User: The target is acetolactate synthase from Roseobacteraceae.

Target sequence: MSVAVIMPDAGGAFHQNASVQDVPSGQVIELFEVLIDQVGEEVWLRFRFLALGIGRDAFDLSFAQVESDFEHLCNTVALPYMRQYSLETDVISIAMLDRPLEFGASDSEATQYVEAFRVVDGACAWKDLW

Starting minibinder: MTTVEKLLAKALEELKRVVQAYPNLDLNLVFLKTEYYYIEIIYRVVGRTKKTVKVKAFIFLRDKDGEYLASFKVEETIKKQ

A model of the two together, with the target as the first chain:
């Protein structure tokens, strides 16, 4: 797999699973994994968040209900993380998972949402993958 | 059919299935991991009619060792169930 795991800073807000992010939807969400991934000629930095509320057997939060959280997380979590670790990337991916799945794992009961961004003028801009 | 062509065909079948199962989603990530290959599909809804959902999808394919094989951009119009 052309994916490498980057551990969150143990001294930062992400250690001990107590790093709850304030997001527009108000859902409970926390970062649990950051990956560097080679997608063709592009380097993707994948930020994976545990978002228990999107689970179909929990609150069944829809993509529309949490849609505003993606850009917020990109700007308030991903960009500071990249600056702290001096990371550069072509694409920032923000993923929400209702359970801690290994990257690339299939689970028909799991819910996963994702959006991708580029950095434009120091801020996250939605990436048209198409 | 080549390996890439077989995987792309499988990815397109899965895209149709997921869009038909969840026609109100605007964006979704789909993984299909087989014994031999990885398929990642990121799609967005770009249009809806009473009978159809139009999507654009980025499809990313890896082999069983996780090595990049190919990626595709596709546009599909899928009938609602």
């Amino acid at each position: 797999m052309s994916v490498a795991v980057i551990m969150p800073d143990a001294g930062g807000a992400f250690h001990q699973n107590a790093s709850v992010q304030d997001v527009p939807s108000g859902q409970v969400i926390e970062l649990f994994e950051v990956l560097i991934d080679q997608v063709g000629e592009e380097v993707w930095l994948r930020f994976r968040f545990l978002a228990l509320g999107i689970g179909r057997d929990a609150f069944d939060l829809s993509f529309a209900q949490v849609e505003s959280d993606f850009e917020h997380l990109c700007n308030t979590v991903a960009l500071p993380y990249m600056r702290q670790y001096s990371l550069e990337t072509d694409v920032i991916s923000i993923a929400m998972l209702d359970r801690p799945l290994e990257f690339g794992a299939s689970d028909s009961e799991a819910t996963q949402y994702v959006e991708a961004f580029r950095v434009v003028d120091g801020a996250c801009a939605w990436k048209d993958l198409w | 059919m080549t390996t890439v062509e077989k995987l792309l065909a499988k990815a397109l079948e899965e895209l149709k299935r997921v869009v038909q199962a969840y026609p109100n989603l605007d964006l979704n990530l789909v993984f299909l991991k087989t014994e031999y290959y990885y398929i990642e599909i990121i799609y967005r809804v770009v249009g809806r009619t009473k009978k159809t959902v139009k999507v654009k999808a980025f499809i990313f394919l890896r082999d069983k060792d996780g090595e990049y094989l190919a990626s595709f951009k596709v546009e599909e119009t899928i009938k609602k169930q």

All structures and binding outcomes here are computed, and none has been measured.

Is binding preserved, improved or reduced following the binder swaps Y22R and L29S?

Advisor: Improved, by prediction, so this design becomes the template. Loop residue Y22 has no steady contact, whereas R22 lies against target R56 despite their like charges. On the first strand, S29 keeps leucine's contact with target V114 and adds Q112. This design alone cannot show which swap helps.

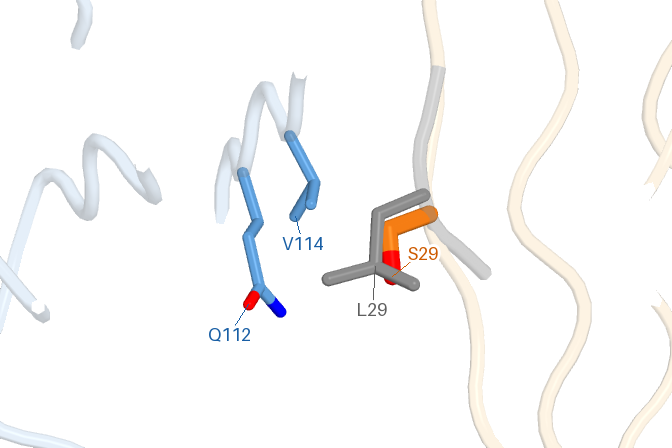
L29S beside target Q112 and V114, with the old side chain gray, the new one orange and target residues blue. Throughout, dashed lines are the polar contacts of just the one model drawn; some don't hold up in repeat predictions, and the text doesn't count them.

User: Characterise the effect of F31N on binding.

Advisor: Neutral: predicted binding is about the same, and the template stays. First-strand F31 rests on target F103 and G104. Asparagine loses F103 but keeps G104 and the backbone hydrogen bond to S106, while binder K33 gains its own backbone bond to S106.

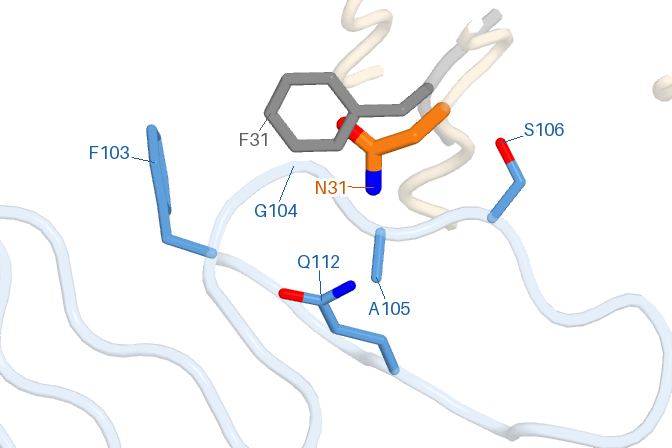
F31N with target F103, G104 and S106.

User: Describe how the E40W design binds compared with the template.

Advisor: It is predicted to bind far more weakly and is dropped. E40, on the second strand, forms a salt bridge with target R46. With tryptophan there is no reliable bound arrangement, possibly because of the lost charge or the added bulk.

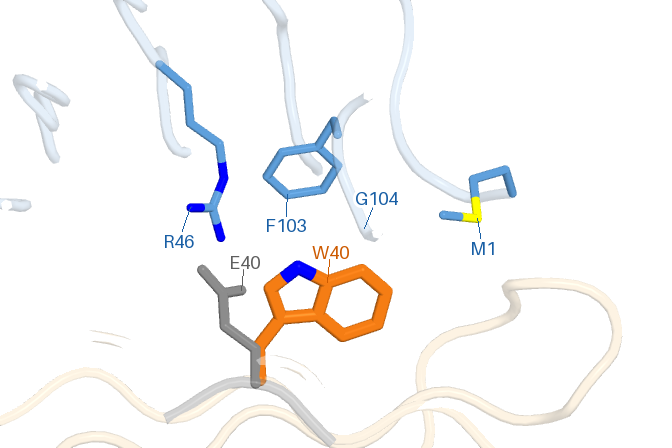
E40W laid onto the earlier design's pose, near target M1, R46, F103 and G104.

User: Does E40L make the binder bind better?

Advisor: No, predicted binding is far worse, so E40 stays. Again the binder cannot be placed with confidence. Leucine is much smaller than tryptophan, which suggests that the shared problem is losing the carboxylate that pairs with target R46.

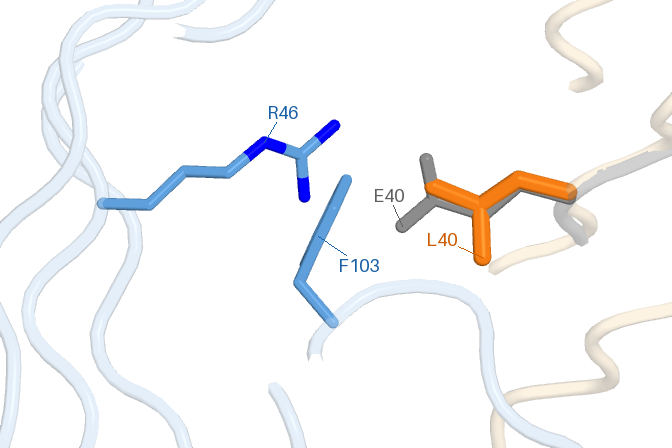
E40L laid onto the earlier design's pose, near target R46 and F103.

User: Is Y68T with K73Y deleterious to binding?

Advisor: Yes, it is predicted to be, and neither swap is kept. Loop residue Y68 covers target V39 and G40, whereas the smaller threonine makes a backbone hydrogen bond to target S2, and binder R62 loses its bond to S2. On the fourth strand, K73Y trades a hydrogen bond to the target's L129 backbone for contact with W130. Either swap could be responsible.

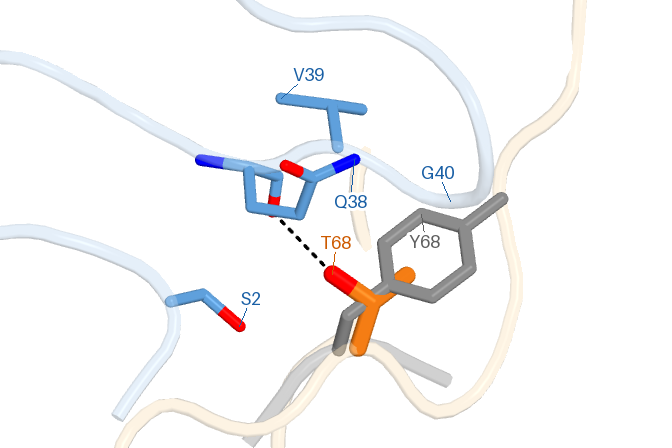
Y68T with target S2, V39 and G40.

User: Does L27N preserve, improve or reduce binding?

Advisor: It improves predicted binding and joins the template. First-strand L27 touches target F63, F70, V114 and E115. Asparagine sits against F63 and Y113 and hydrogen bonds to the V114 backbone. That bond, impossible for a leucine side chain, may outweigh the lost contacts, including binder D26's with target F63.

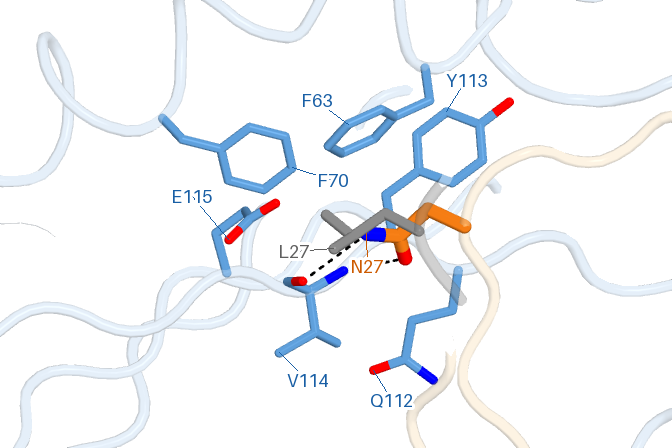
L27N among target F63, F70, Y113, V114 and E115.

User: What effect does S29N have on binding?

Advisor: A neutral one in the prediction, so the template keeps S29. Both residues touch target Q112 and V114 and pair backbone to backbone with Q112, a bond that needs no particular side chain.

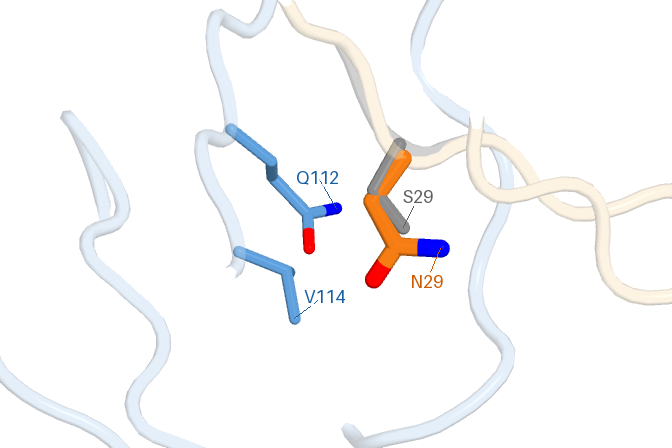
S29N beside target Q112 and V114.

User: How does a design with R44P and A57G compare with the template?

Advisor: Its computed binding is far weaker, and it is set aside. Second-strand R44 lies against target W126 and W130, and third-strand A57 grazes W130. After the swaps, no dependable complex emerges. Proline removes a backbone hydrogen bond donor and glycine adds flexibility, so either might unsettle the binder's sheet.

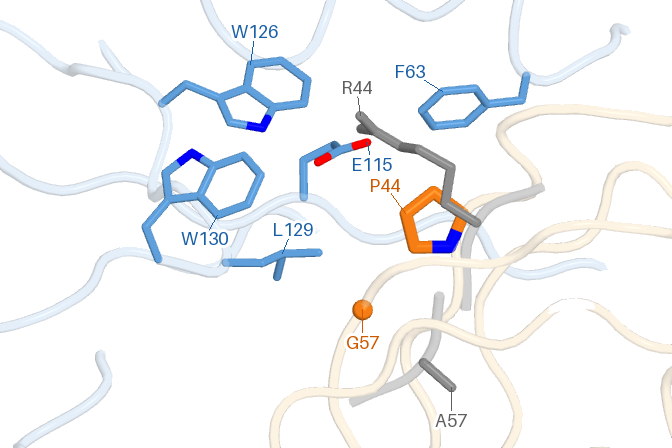
R44P and A57G near target W126, L129 and W130.

User: Does L32F make binding any better?

Advisor: No, predicted binding stays about the same, and the template is unchanged. Leucine and phenylalanine alike only brush target S106 from this first-strand position, so the ring seems to have little to engage.

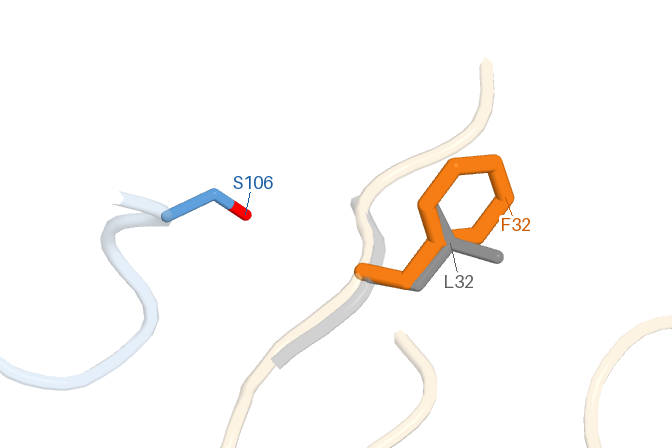
L32F beside target S106.

User: Is F60I deleterious to binding?

Advisor: No, it is predicted to be advantageous and is carried forward. Both residues contact target V39 from the third strand, but with isoleucine, binder F58 reaches V39 too. The smaller side chain, well suited to strands, may let its neighbour settle closer.

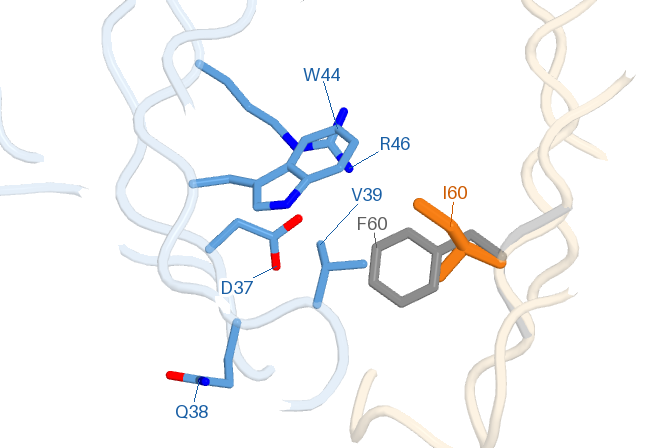
F60I with target D37, V39, W44 and R46.

User: Is binding preserved, improved or reduced following R22H and S29Q?

Advisor: Reduced, by prediction, so neither is kept. In this template, R22 lies against target R56 and hydrogen bonds to T111 and the A110 backbone. The shorter histidine merely skims R56 and S108. Q29 retains the backbone bond to target Q112 and contact with V114, but stops packing against Q112. Both losses may contribute.

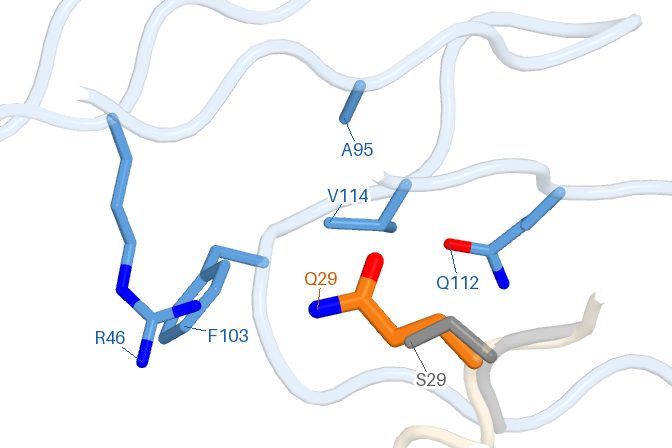
S29Q with target F103, Q112 and V114.

User: Characterise the effect of R22Y alone.

Advisor: Unfavourable: predicted binding suffers, and R22 stays. Tyrosine still meets target R56, but a hydrogen bond to the S108 backbone replaces those to A110 and T111. This isolates position 22 and suggests that arginine's bonds are worth the nearby like charge.

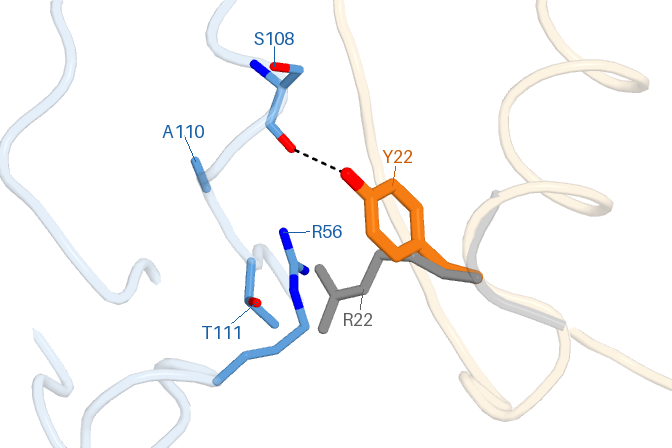
R22Y among target R56, S108, A110 and T111.

User: Describe how a design with S29L and Y37G binds compared with the template.

Advisor: It is predicted to bind more tightly and becomes the template. L29 makes the same contacts as serine with target Q112 and V114, and second-strand position 37 has no steady contact before or after. Elsewhere, target W130 gains contact with binder E75 and loses it with R44. Leucine may suit the nonpolar V114, but the contacts do not clearly explain the gain, and neither swap can take sole credit.

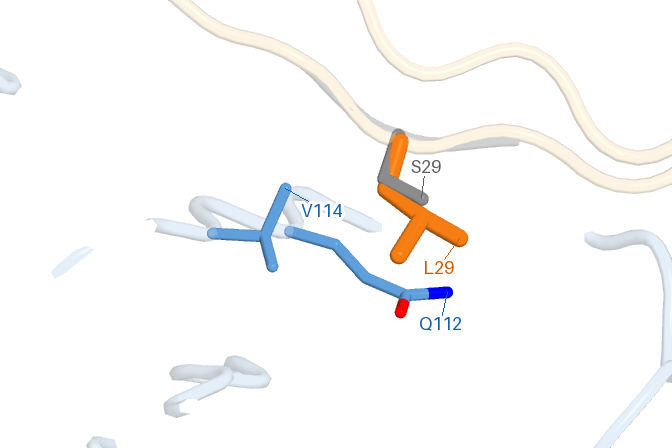
S29L beside target Q112 and V114.

User: Does F31D make the binder bind better?

Advisor: No, computed binding is about level, so F31 stays. Aspartate gives up the ring's contacts with target M1 and F103 but, like asparagine, keeps G104 and the backbone bond to S106.

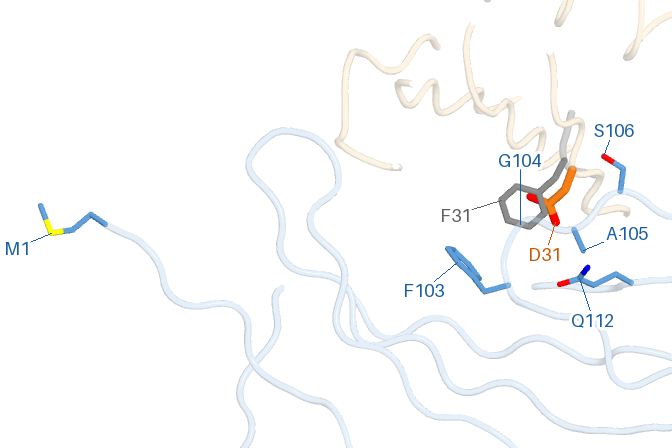
F31D with target M1, F103, G104 and S106.

User: Is R22Y with A57V deleterious?

Advisor: Yes, severely so in the prediction, and the template stands. Tyrosine again trades the bonds to target A110 and T111 for one to S108, while V57, like alanine, hardly reaches target W130. The drop exceeds that for R22Y alone, so valine may add a cost, although the template also differs.

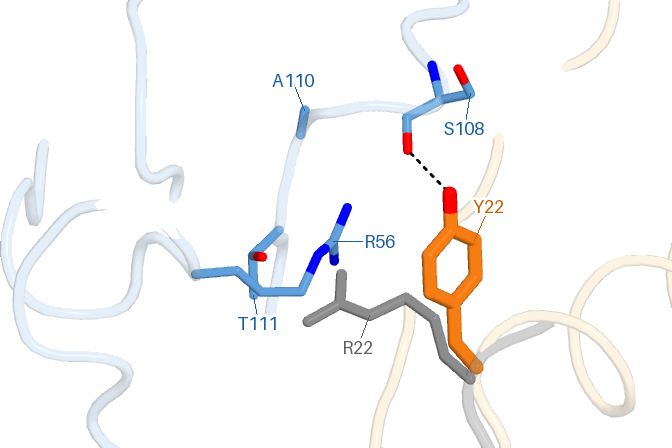
R22Y near target R56, S108, A110 and T111.

User: Is binding preserved, improved or reduced following F31L?

Advisor: Greatly reduced, by prediction, so the swap is dropped. Leucine loses target M1 and F103 while keeping G104 and the S106 backbone bond. Aspartate does the same without penalty, so these contacts do not explain the result. Target W130 also shifts from binder E75 to I42 and R44, with uncertain significance.

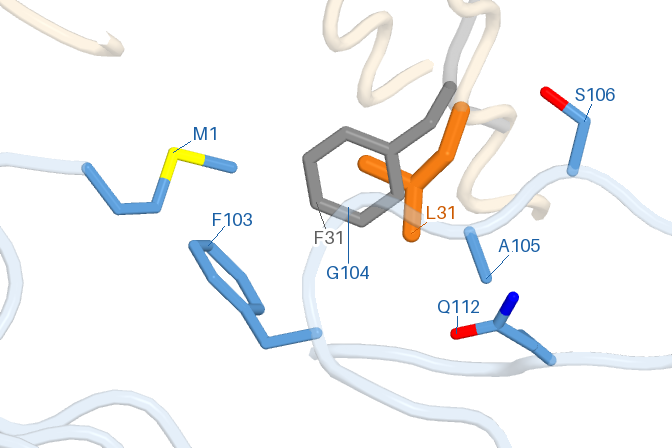
F31L with target M1, F103, G104 and S106.

User: Which design is best overall?

Advisor: The one carrying Y22R, L27N, Y37G and F60I, with position 29 back at leucine. It is predicted to bind far better than the start.

Its sequence: MTTVEKLLAKALEELKRVVQARPNLDNNLVFLKTEYGYIEIIYRVVGRTKKTVKVKAFIILRDKDGEYLASFKVEETIKKQ

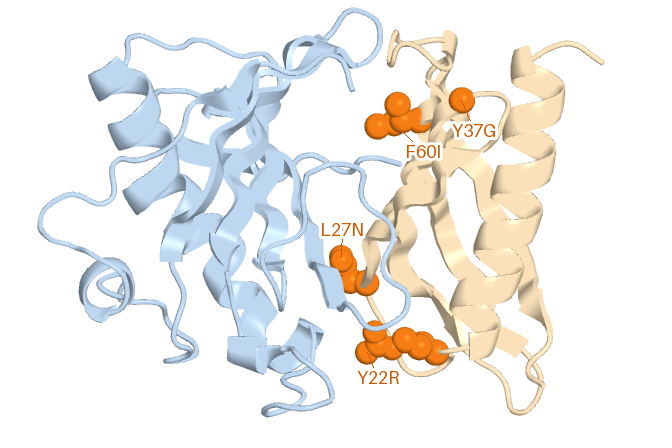
The whole final complex, with the target pale blue, the binder pale orange and side chains that differ from the start as orange spheres.

User: What does this target want from a binder?

Advisor: The predictions favour well-placed polar side chains: glutamate at 40 to pair with target R46, arginine at 22 to hydrogen bond with target A110 and T111, and asparagine at 27 for the target's V114 backbone.

They also favour compact nonpolar packing, with isoleucine over phenylalanine at 60, sharing target V39 with binder F58. Leucine at 29 covers target Q112 and V114, though its advantage appears only alongside G37. Binder I42 against target W44, V114 and L129, and salt bridges from binder R44 and R62 to target D128 and D37, also support the modelled interface, but their individual worth is untested.

Position 31 accepts phenylalanine, asparagine or aspartate, but leucine is strongly disfavoured. The predictions also argue against hydrophobic replacements for E40, tyrosine at 22, and the pairs R44P with A57G, Y68T with K73Y, R22H with S29Q, and R22Y with A57V.